Mutants of a nanobody against a bacterial WYL domain-containing protein

The target, a bacterial WYL domain-containing protein: MYLSDSDQTAPSGTVPTLFEAIVRTRCVEATYNGGRVVLAPHVAFTRHGEVYVGATTIERDGMPPKEEKLGLFKLAGLGGFTLADRGFTPSNIFDPADERFAAETLLAVERTAA

The starting nanobody, numbered sequentially along its chain: DVQLVESGGGLVQPGGSLRLSCAASGFTLSKYDVGWFRQAPGKEREFIGAIISKINVTWYAYSEKGRFTISRDNSKNTLYLQMNSLRPEDTAVYYCAAGKFFRGVRLNGAYWGQGTLVTVSS

All structures and binding outcomes here are computed, and none is measured.

1. Does R106N make the binder stickier to the target? No, it is predicted to be less sticky. In the starting design, R106 in the binder's CDR3 loop lies against target E110 and forms a salt bridge with it. Asparagine is shorter and uncharged, so loss of that pairing is a likely cause, though the mutant cannot be placed reliably on the target. The starting sequence remains the working design.

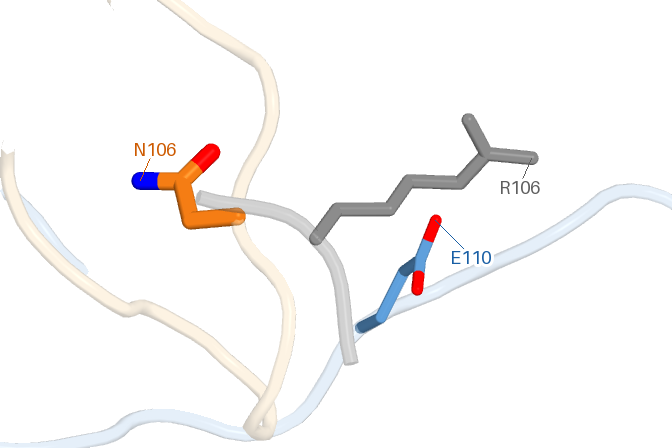
R106N near target E110, overlaid on the earlier pose, with the old side chain gray, the new one orange and target residues blue. Only one of the repeated predictions is pictured each time, with dashes for its possible hydrogen bonds; the discussion ignores those that don't recur across predictions.

2. Is the G104S mutant a weaker or stronger partner for the target? Weaker, the prediction suggests. G104 in CDR3 makes a backbone-to-backbone hydrogen bond with target A108, whereas the serine mutant has no dependable modelled position. Such a close approach of two main chains may leave little room for a side chain. Glycine stays.

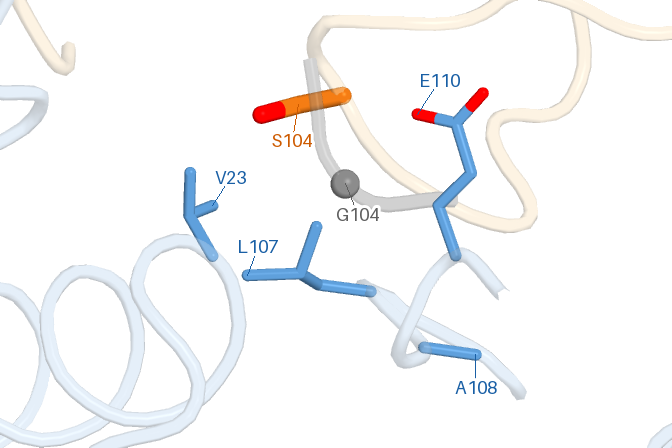
G104S overlaid on the earlier pose, with target V23, L107, A108 and E110.

3. Is F101S a gain, a loss or neutral for binding? A predicted gain. This CDR3 position rests against target T105 both as phenylalanine and as serine, so the contacts alone do not explain the difference. A small polar side chain may suit that target loop better than a bulky ring. F101S enters the working design.

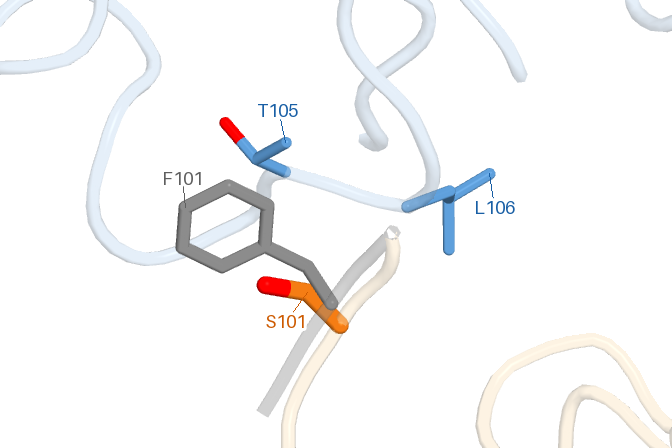
F101S beside target T105 and L106.

4. Does K54P compromise recognition of the target? Yes, predicted recognition suffers badly. K54 in the binder's CDR2 loop forms a salt bridge with target E104 and leans on target L106. With proline, no convincing complex emerges. Proline removes both the charge and the long side chain, and it may also distort the loop. Lysine is kept.

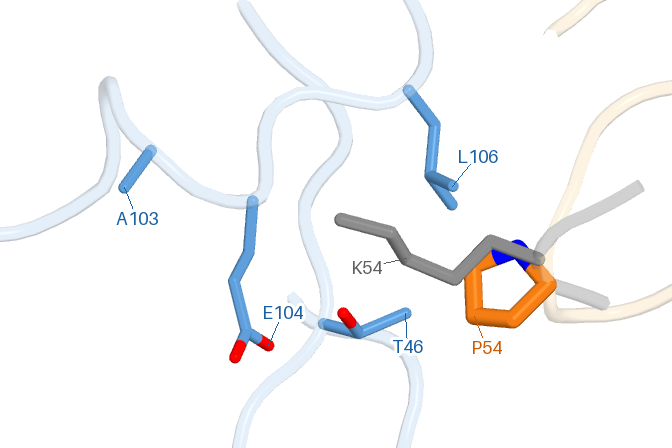
K54P with target T46, A103, E104 and L106.

5. Does S101R make the binder stickier? No, it is expected to be less sticky. Serine sits against target T105, while arginine only grazes target A102 and T105. The binder shifts, bringing its V57 onto target V15 but costing its F102 the backbone hydrogen bonds to target L106 and A108. That lost pairing probably outweighs the new contact, and serine stays.

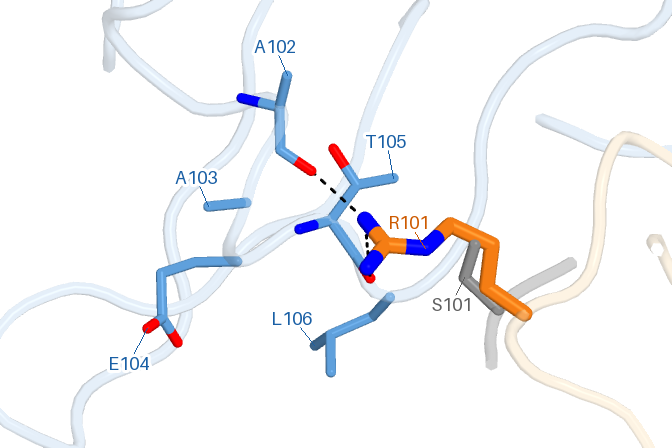
S101R along target residues A102 to L106.

6. Is the I55V mutant a weaker or stronger partner? Much weaker, by prediction. I55 in CDR2 presses against target L106, and the valine mutant finds no well-defined placement. Valine is just one carbon smaller, which suggests that this hydrophobic contact depends on isoleucine's full reach. The working design keeps I55.

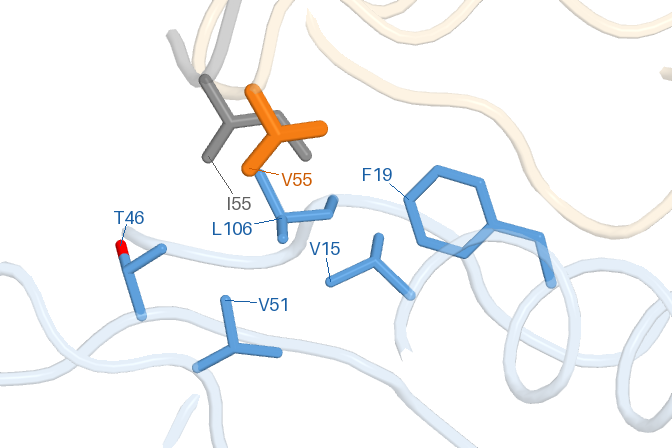
I55V among target V15, F19, T46, V51 and L106.

7. Does V105I count as a gain, a loss or neutral for binding? A computed loss. Binder position 105, in CDR3, contacts V23 on a target helix with either side chain. The contacts offer no clear cause, but added hydrophobic bulk seems unhelpful here. The mutation is not carried forward.

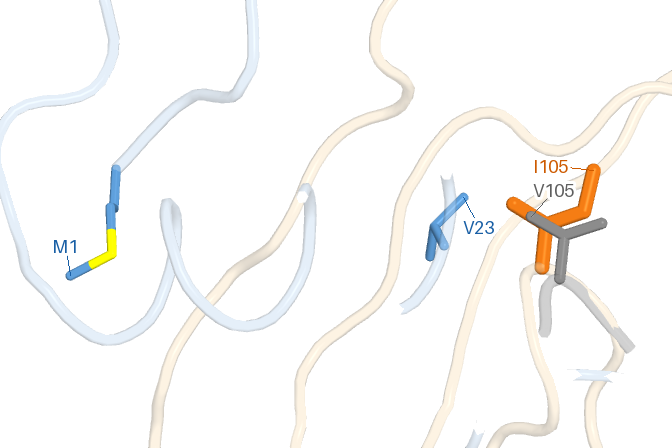
V105I beside target M1 and V23.

8. Does R103P compromise recognition? Yes, modelled recognition is severely compromised. R103 in CDR3 only brushes target P96, A108, V109 and E110, yet the proline mutant cannot be positioned with confidence. Its neighbours, binder F102 and G104, both hydrogen-bond to the target backbone, and proline's rigid ring may prevent the shape they need. The working design is unchanged.

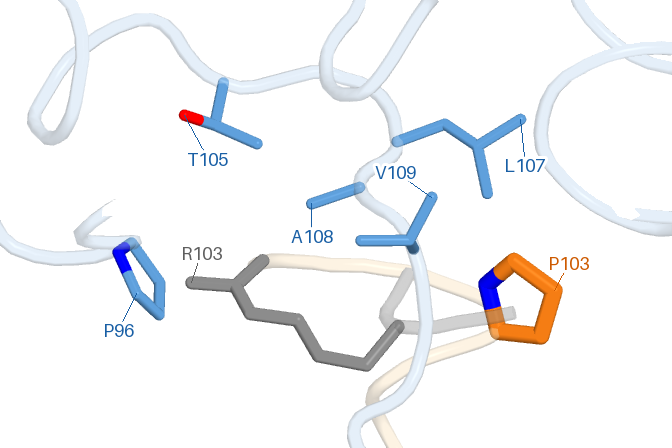
R103P overlaid on the earlier pose, with target P96, T105, L107, A108 and V109.

9. Does V105T make the binder stickier? Yes, it is predicted to be far stickier. Threonine keeps valine's contact with target V23, while the binder shifts so that its V57 meets target V15 and P16. Threonine has nearly valine's shape, with a hydroxyl in place of one methyl, and the benefit may come through the new seating. V105T joins F101S in the working design.

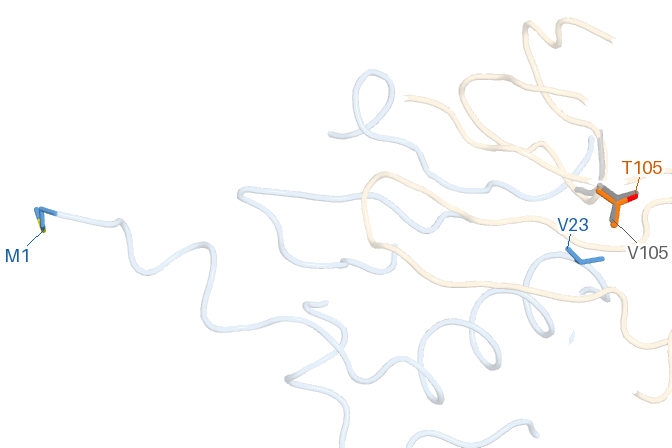
V105T beside target M1 and V23.

10. Is the S101V mutant a weaker or stronger partner? Much weaker, as computed. Valine still contacts target T105, as serine does, but the binder moves. Its V57 leaves target P16, and its framework residue Y62 loses contact with target E20 and R24. A nonpolar side chain here appears to unsettle other parts of the interface, and serine is retained.

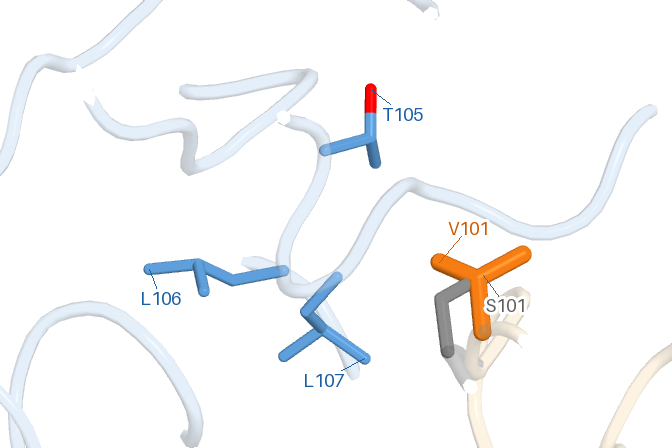
S101V with target T105, L106 and L107.

11. Is V57M a gain, a loss or neutral for binding? About neutral in the prediction. V57 in CDR2 touches target V15 and P16, whereas the longer methionine reaches target V15 and F19. Binder I55 also loses its contact with target V51. These hydrophobic exchanges may roughly cancel, and the working design keeps valine.

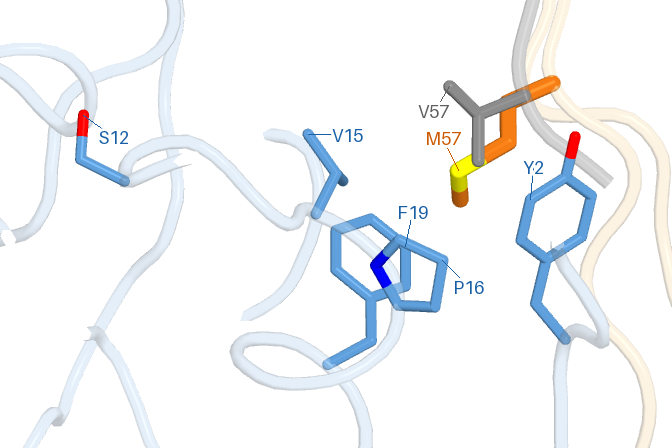
V57M among target Y2, S12, V15, P16 and F19.

12. Does R103I compromise recognition? No, predicted recognition improves. In the current working design, arginine lies against target P96 and A108, while isoleucine rests on target E110 instead. Arginine makes no salt bridge here, so its charge may be dispensable. Isoleucine also favors an extended backbone, which could suit a segment paired with a target strand. R103I is carried forward.

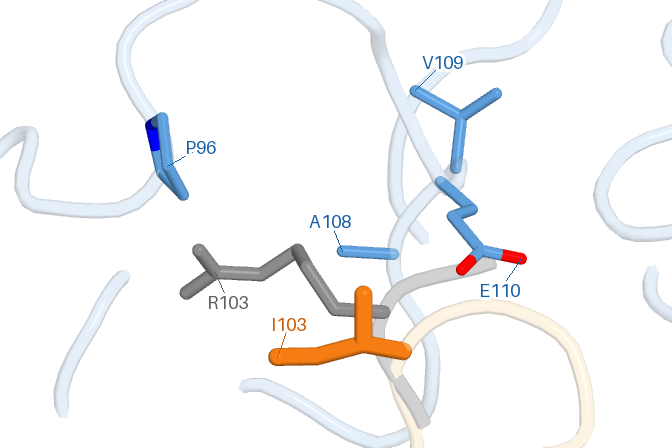
R103I with target P96, A108, V109 and E110.

13. Does G104N make the binder stickier? No, it is modelled as far less sticky. Glycine supplies a backbone hydrogen bond to target A108, and with asparagine no trustworthy arrangement is found. Together with the serine mutant, this suggests that the position needs glycine's small size or its backbone freedom. G104 stays.

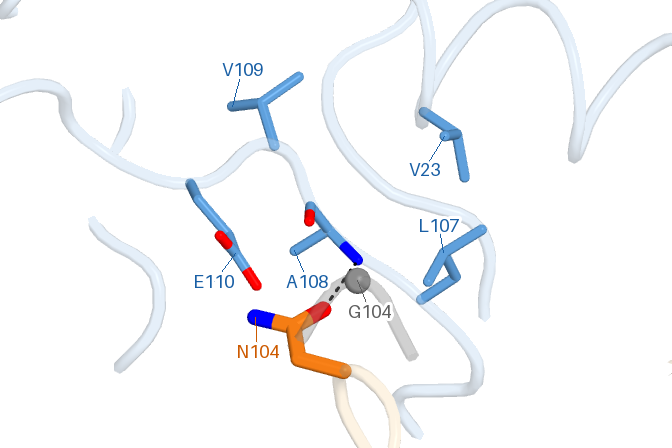
G104N with target V23, L107, A108, V109 and E110.

14. Is the I55P mutant a weaker or stronger partner? It is expected to be much weaker. Isoleucine nestles against the target's strand residues V51 and L106, while the proline mutant's placement is uncertain. Like valine, proline probably falls short of this hydrophobic patch, and it may strain CDR2 as well. Isoleucine remains.

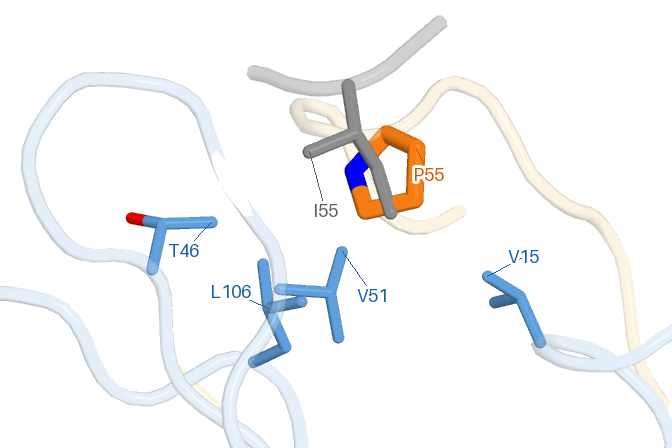
I55P among target V15, T46, V51 and L106.

15. Does I52D count as a gain, a loss or neutral for binding? A large predicted loss. I52 in CDR2 sits against target F19, but aspartate only skims target F19 and L106. The binder shifts, its K54 loses both the contact with target T46 and the salt bridge to target E104, and its I55 leaves target V51. A charged group is probably poorly tolerated on this nonpolar surface. I52 is kept.

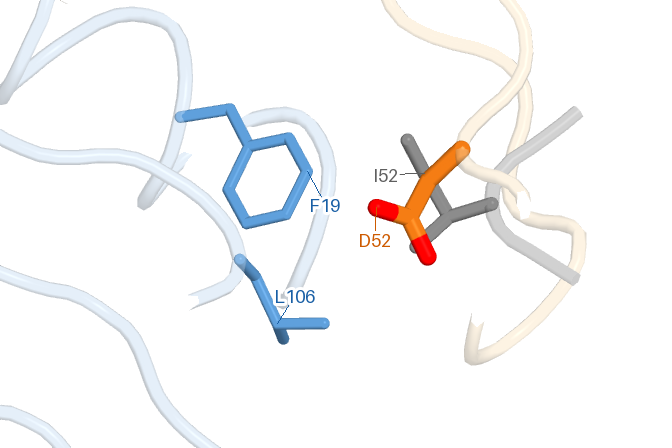
I52D beside target F19 and L106.

16. Does S101T compromise recognition? No, computed recognition is essentially unaffected. Serine now makes only light contact with target T105 and L106. Threonine settles against target T105 and hydrogen-bonds to its backbone, without a clear net benefit. Since the similarly shaped valine fares badly, the hydroxyl seems to matter. The working design keeps serine.

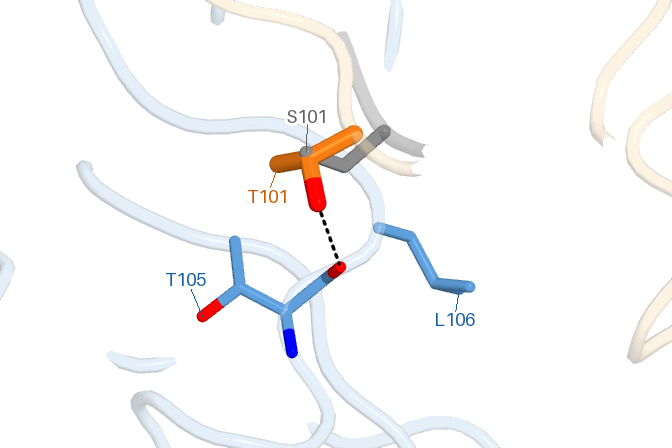
S101T beside target T105 and L106.

17. Does R106I make the binder stickier? No, it is predicted to be far less sticky. Arginine forms a salt bridge with target E110, whereas isoleucine scarcely reaches that residue and the binder shifts. As with asparagine, the missing positive charge is the likely cause. R106 stays.

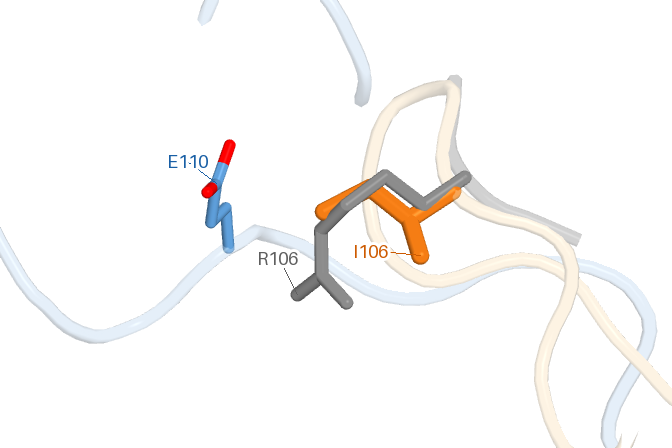
R106I beside target E110.

The best design overall carries F101S, R103I and V105T. It is predicted to bind far better than the starting nanobody, and its interface is modelled with confidence.

Its sequence: DVQLVESGGGLVQPGGSLRLSCAASGFTLSKYDVGWFRQAPGKEREFIGAIISKINVTWYAYSEKGRFTISRDNSKNTLYLQMNSLRPEDTAVYYCAAGKSFIGTRLNGAYWGQGTLVTVSS

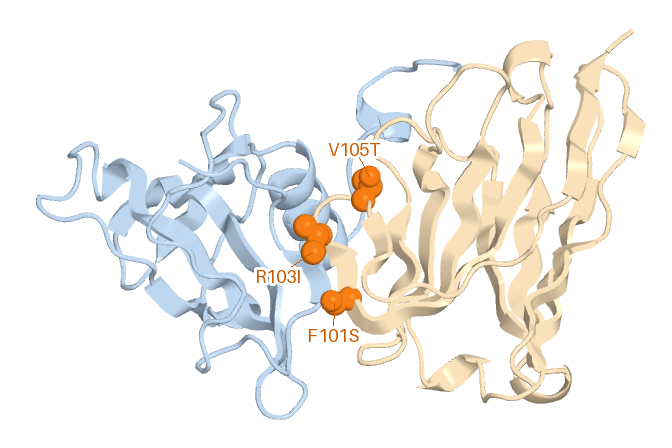
The whole final complex, with the target pale blue, the binder pale orange and side chains that differ from the start as orange spheres.

What does this target want from a binder? In CDR2, the predictions favor a hydrophobic face, with I52 on target F19 and I55 on target V51 and L106. Beside them, a long, positive K54 pairs with target E104. Binder position 57 accepts valine or methionine against target V15. Binder W59 covers target F19, V23 and L107, and binder Y62 meets target E20 and R24, though neither is tested by mutation.

In CDR3, the predictions favor backbone pairing of F102 and G104 with the target strand from L106 to A108, plus a salt bridge from R106 to target E110. Around these anchors, the binder does best with a small hydroxyl-bearing serine or threonine at 101, isoleucine at 103 and threonine at 105.

The predictions argue against proline at binder positions 54, 55 and 103, a negative charge at 52, a shorter side chain at 55, large or purely nonpolar residues at 101, extra hydrophobic bulk at 105, and giving up either the glycine at 104 or the positive charge at 106.